Client: Which surface does my nanobody cover? The target is a tetratricopeptide repeat protein 7B-like from Fabaceae, possibly just one domain.

Target sequence: MAMTGKLFEAQSLNKEAFISYSISLSIEPDYIPSINSTAKLLIKLGMQSLPLARSFLMNALRLEPTNQDAWFNLGLVSKMEGSLQQAADCFQAAYELALSTPVQKFE

Starting nanobody: EVQLVESGGGLVQAGGSLRLSCAASGRSFYLYNMGWFRQAPGKERTFVARIFGLDGIAYYADSVKGRFTISRDNAKNTVYLQMNSLKPEDTAIYYCAAKRVASPSDEYPYWGQGTQVTVSS

Consultant: It covers a mostly helical patch, where target Met58, Leu61, Trp71 and Leu74 offer hydrophobic surface alongside charged Arg62, Asp89 and Glu96. Every structure and effect here is computed, with no binding measurements behind it. Numbering runs sequentially along each chain, without an antibody scheme.

Client: The first candidate changes binder leucine 31 to methionine, valine 101 to tyrosine and proline 104 to alanine. What happens?

Consultant: Predicted binding is improved, making this the running best. In CDR1, Met31 keeps leucine's contacts with target Trp71 and Asp89. In CDR3, Tyr101 extends beyond Trp71 to target Leu61 and Pro65, while position 104 still only grazes Thr66. Binder Leu54 loses Leu61. Broader packing may help, but no substitution can take individual credit.

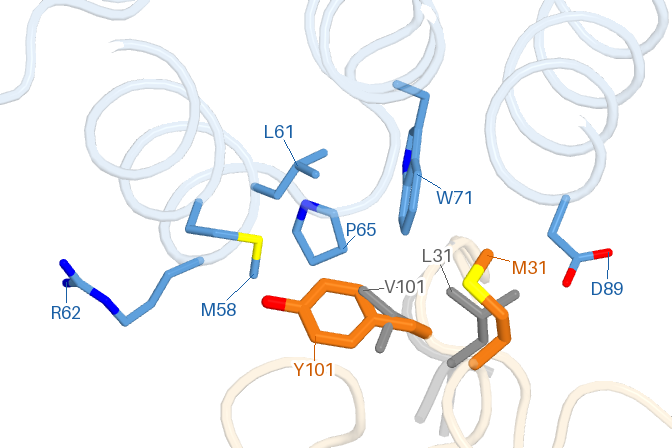
Valine 101 to tyrosine and leucine 31 to methionine near Leu61, Pro65, Trp71 and Asp89, with old side chains gray, new ones orange and target residues blue. Here and below, any dashes link polar atoms that lie close in one sampled model; the description keeps to bonds found in a majority of the models.

Client: What about methionine 31 to valine?

Consultant: It scores far below the running best. Methionine lies against target Trp71 and Asp89, whereas valine yields no reliable pose. Its short, branched side chain may not reach them.

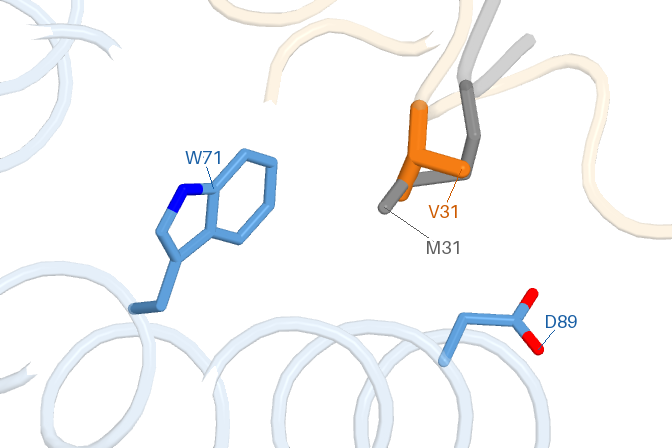
Methionine 31 to valine, with target Trp71 and Asp89.

Client: And leucine 54 to alanine, in CDR2?

Consultant: Predicted binding is sharply reduced. Leucine rests on target Met58 and Trp71, and with alanine the placement becomes uncertain. A methyl group probably leaves too much hydrophobic surface uncovered.

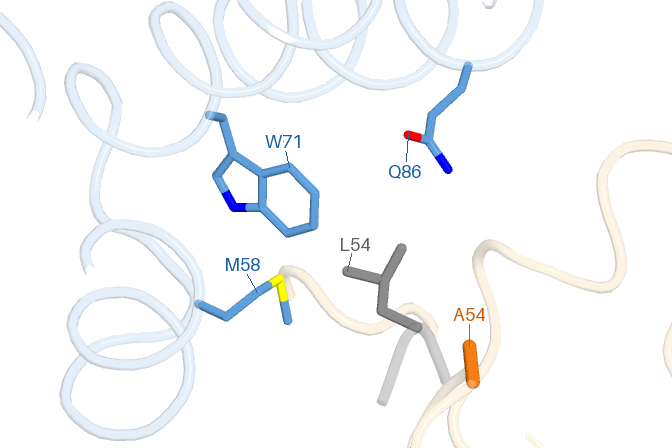
Leucine 54 to alanine, overlaid on the earlier pose, near target Met58 and Trp71.

Client: Next door, aspartate 55 to isoleucine?

Consultant: That is predicted to impair binding severely, and no dependable pose emerges. Aspartate touches target Met58, which alone doesn't explain the loss. Its charge may matter, since it pairs with target Arg62 in the starting design.

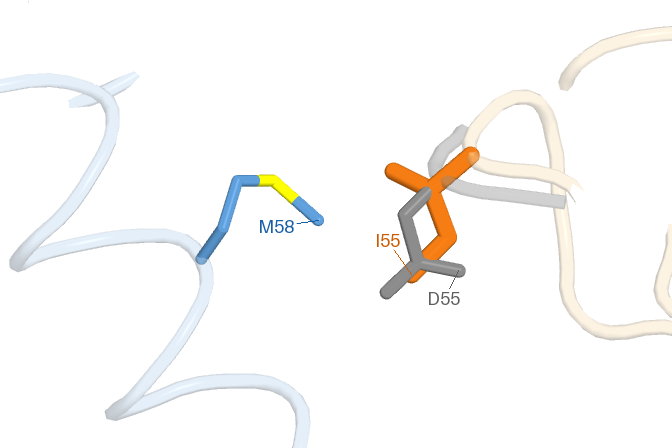
Aspartate 55 to isoleucine, overlaid on the earlier pose, beside target Met58.

Client: How does alanine 102 to asparagine fare in CDR3?

Consultant: It scores far below the running best. Asparagine keeps alanine's contact with target Trp71, adds Ala93, and hydrogen-bonds to Glu96 and the Ala93 backbone. Those gains don't explain the result, though stripping water from an amide may cost more than they repay.

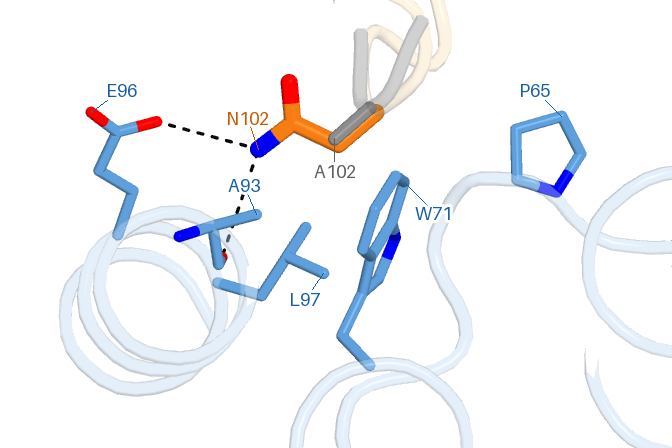
Alanine 102 to asparagine, with target Trp71, Ala93 and Glu96.

Client: And tyrosine 101 to isoleucine?

Consultant: This is predicted to boost binding and becomes the running best. Isoleucine keeps target Trp71 but gives up Leu61 and Pro65. Meanwhile binder Phe52 and Leu54 both gain Leu61, and Leu54 also reaches Leu74. The smaller side chain seems to let CDR2 settle closer.

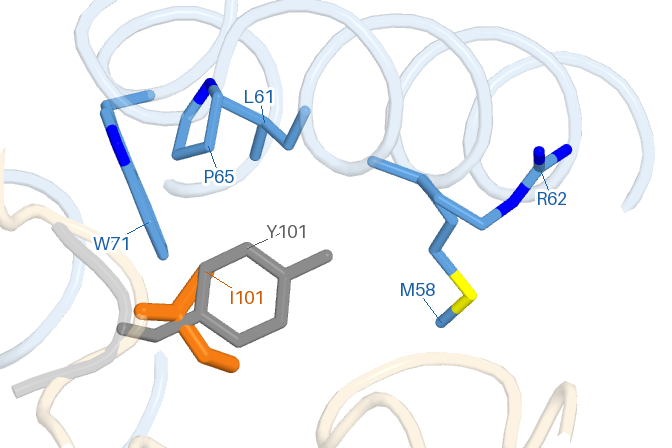
Tyrosine 101 to isoleucine, with target Leu61, Pro65 and Trp71.

Client: Suppose we combine tyrosine 30 to leucine, leucine 54 to phenylalanine and alanine 104 to serine?

Consultant: Predicted binding is greatly reduced, with no trustworthy pose. Beforehand, binder Tyr30 touches target Gln86 and hydrogen-bonds to Asp89, Leu54 covers Met58, Leu61, Trp71 and Leu74, and Ala104 brushes Thr66. Leucine cannot replace tyrosine's hydroxyl, but the blame can't be apportioned here.

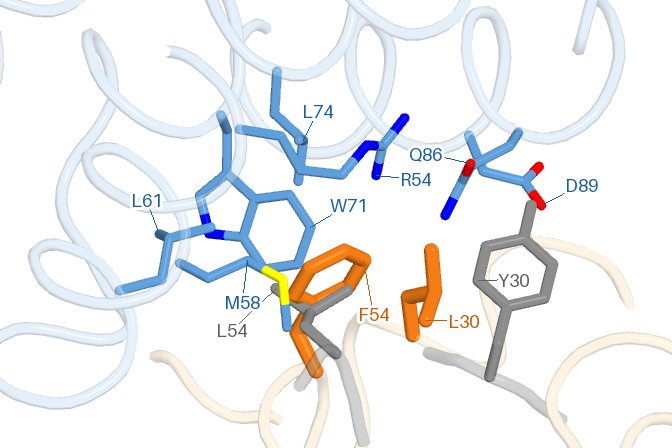
Leucine 54 to phenylalanine and tyrosine 30 to leucine, with target Met58, Trp71, Gln86 and Asp89.

Client: What of leucine 54 to tyrosine with alanine 102 to isoleucine?

Consultant: The pair scores above the running best and replaces it. Tyr54 keeps target Met58, Trp71 and Leu74 but drops Leu61. Ile102 spreads from Trp71 onto Ala93, Glu96 and Leu97. Binder Asp55 loses Met58 and a salt bridge to Arg62. Added nonpolar packing plausibly outweighs those losses, although neither substitution is tested alone.

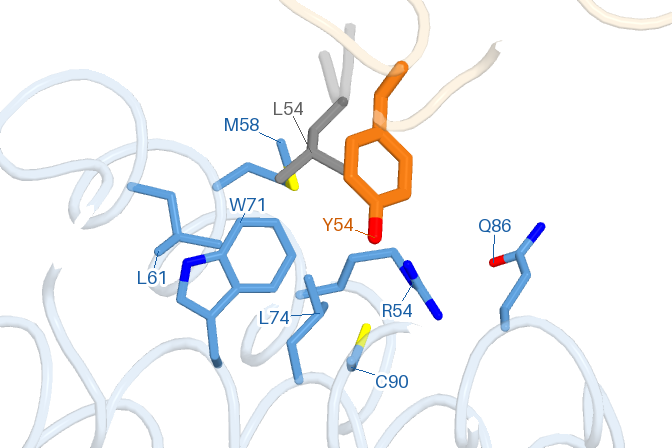
Leucine 54 to tyrosine, with target Met58, Leu61, Trp71 and Leu74.

Client: Then methionine 31 to histidine with isoleucine 57 to tyrosine?

Consultant: Together they are predicted to diminish binding greatly, and the pose becomes unreliable. Met31 sits against target Trp71 and Asp89, and CDR2's Ile57 against Arg62. Either rigid ring might fit poorly in their place.

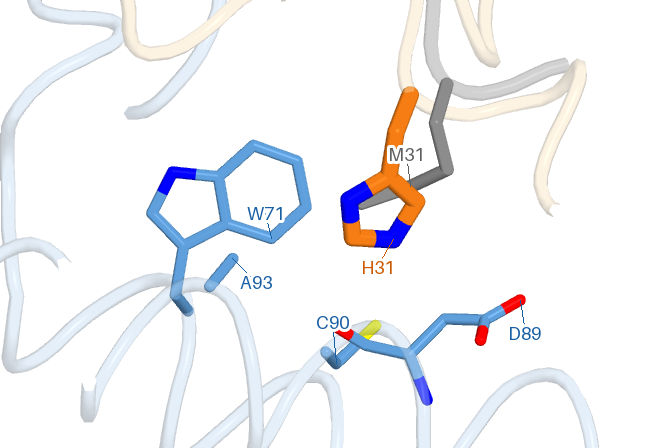
Methionine 31 to histidine, with target Trp71 and Asp89.

Client: How about serine 28 to threonine, in CDR1?

Consultant: Predicted binding is strongly reduced. Serine hydrogen-bonds to target Asp89, which threonine hardly reaches. Both carry a hydroxyl, so the extra methyl may spoil its orientation.

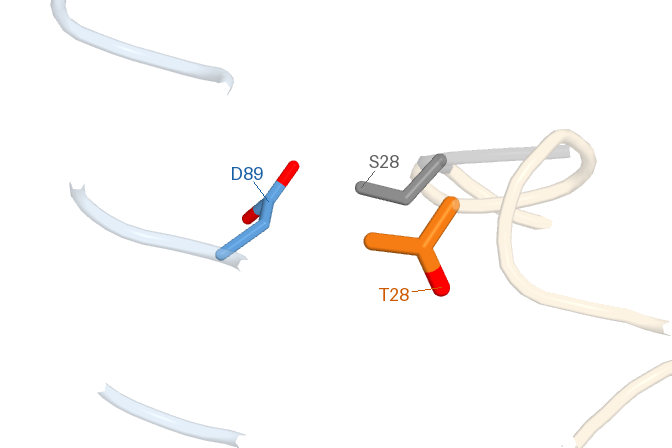
Serine 28 to threonine, beside target Asp89.

Client: And methionine 31 to leucine with isoleucine 102 to arginine?

Consultant: This candidate scores far below the running best and has no convincing pose. It disturbs Met31's seat on target Trp71 and Asp89, and Ile102's on Trp71, Ala93, Glu96 and Leu97. Arginine could pair with Glu96, but might bury charge among nonpolar neighbors. Either substitution could be responsible.

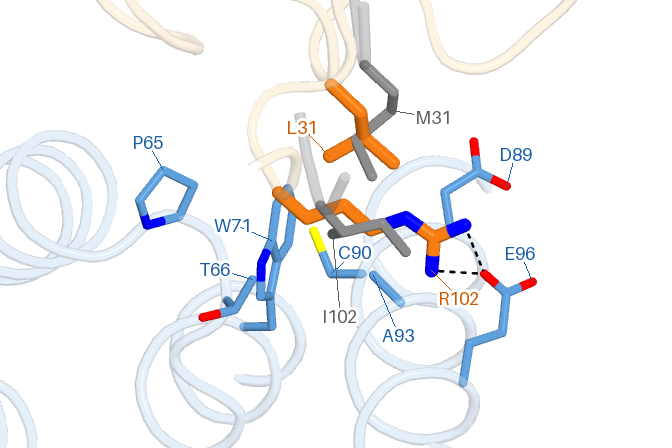
Isoleucine 102 to arginine and methionine 31 to leucine, with target Trp71, Asp89, Ala93 and Glu96.

Client: What follows from phenylalanine 52 to leucine with tyrosine 54 to serine?

Consultant: They are predicted to impair binding heavily. Phe52 lies on target Leu61 and Arg62, while leucine holds no lasting contact. Ser54 just skims Met58, giving up Trp71 and Leu74. Together they appear to strip away much of CDR2's packing.

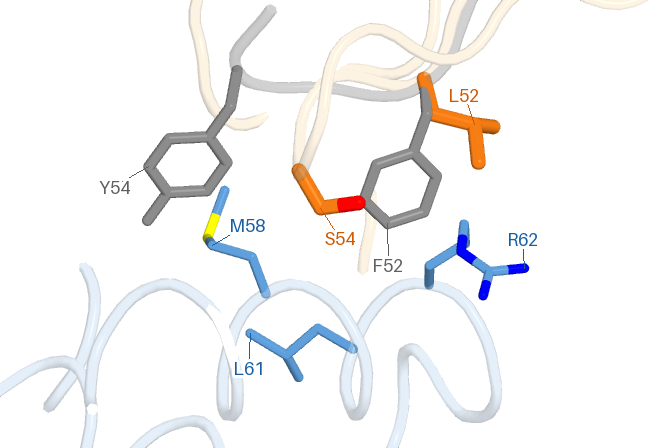
Tyrosine 54 to serine and phenylalanine 52 to leucine, with the old binder overlaid on the new pose, near target Met58, Leu61 and Arg62.

Client: And isoleucine 102 to tyrosine?

Consultant: Predicted binding is reduced by a wide margin. Tyrosine keeps isoleucine's target partners and adds a hydrogen bond to Glu96, but binder Phe52 loses Arg62. The ring may shift the nanobody. As with asparagine, a new hydrogen bond here brings no net benefit.

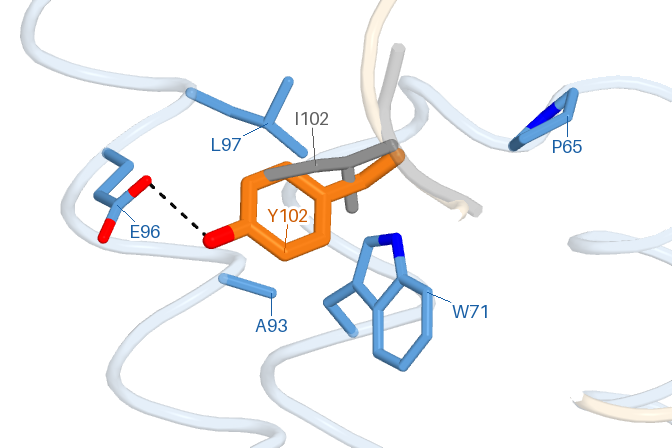
Isoleucine 102 to tyrosine, with target Trp71, Ala93, Glu96 and Leu97.

Client: What about serine 28 to lysine, tyrosine 30 to glutamine and isoleucine 102 to phenylalanine?

Consultant: The combination scores far below the running best, without a credible pose. It replaces the hydroxyls that bond to target Asp89 and puts a ring where isoleucine meets Trp71 and Leu97. Any of these could contribute.

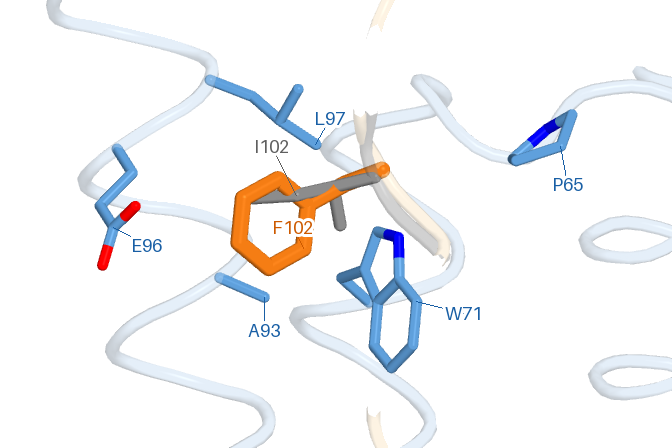
Isoleucine 102 to phenylalanine, overlaid on the earlier pose, near target Trp71, Ala93, Glu96 and Leu97.

Client: And methionine 31 to leucine by itself?

Consultant: It is predicted to diminish binding sharply, leaving the pose uncertain, so the earlier loss needn't be arginine's doing. Leucine touches target Trp71 and Asp89 in the starting design, just as methionine does now. Perhaps the remodelled interface needs methionine's flexibility.

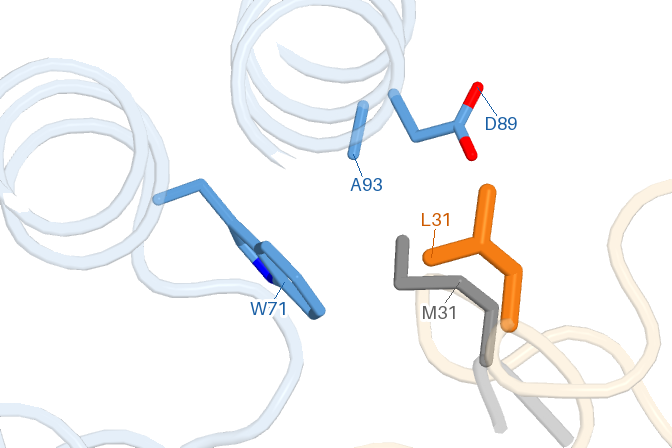
Methionine 31 to leucine, with target Trp71, Asp89 and Ala93.

Client: And tyrosine 30 to leucine alone?

Consultant: Predicted binding is much reduced. Leucine keeps neither tyrosine's contact with target Gln86 nor its hydrogen bond to Asp89. Binder Phe52 and Ile57 lose Arg62, while Tyr54 gains Gln86 and Asp55 regains Met58. That rearrangement suggests Tyr30 helps orient the whole nanobody.

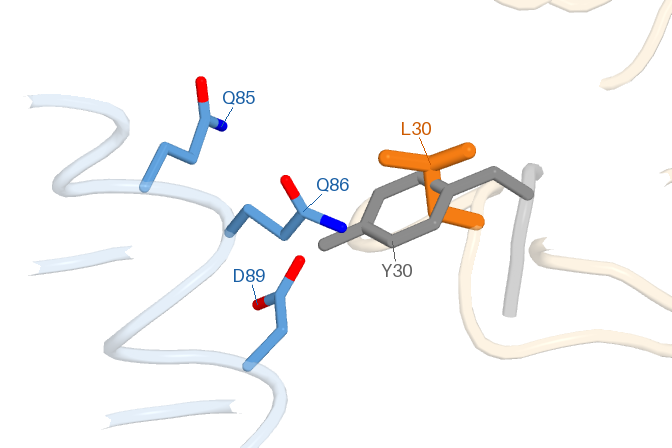
Tyrosine 30 to leucine, with target Gln85, Gln86 and Asp89.

Client: Which design comes out best overall?

Consultant: The one carrying Met31, Tyr54, Ile101, Ile102 and Ala104. It scores far above the start, and its modelled interface is moderately confident.

Final sequence: EVQLVESGGGLVQAGGSLRLSCAASGRSFYMYNMGWFRQAPGKERTFVARIFGYDGIAYYADSVKGRFTISRDNAKNTVYLQMNSLKPEDTAIYYCAAKRIISASDEYPYWGQGTQVTVSS

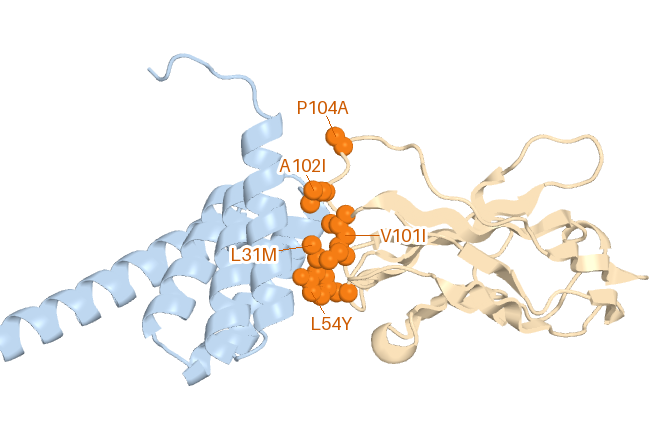
The final complex, with the target pale blue, the binder pale orange and side chains that differ from the start as orange spheres.

Client: So what does this target want from a binder?

Consultant: The predictions favor hydrophobic packing around target Trp71, supplied by flexible Met31, bulky Tyr54, and isoleucines at 101 and 102. They favor small Ser28 and aromatic Tyr30 donating hydrogen bonds to target Asp89. Binder Phe52 and Ile57 cover target Arg62, and Arg100 forms a salt bridge with Glu96, though none of these is varied alone.

They disfavor shrinking position 54, valine or leucine at 31 in the improved designs, isoleucine at 55, and disturbing the hydroxyls at 28 and 30. At 102, they favor aliphatic packing over asparagine or tyrosine, even when those add hydrogen bonds.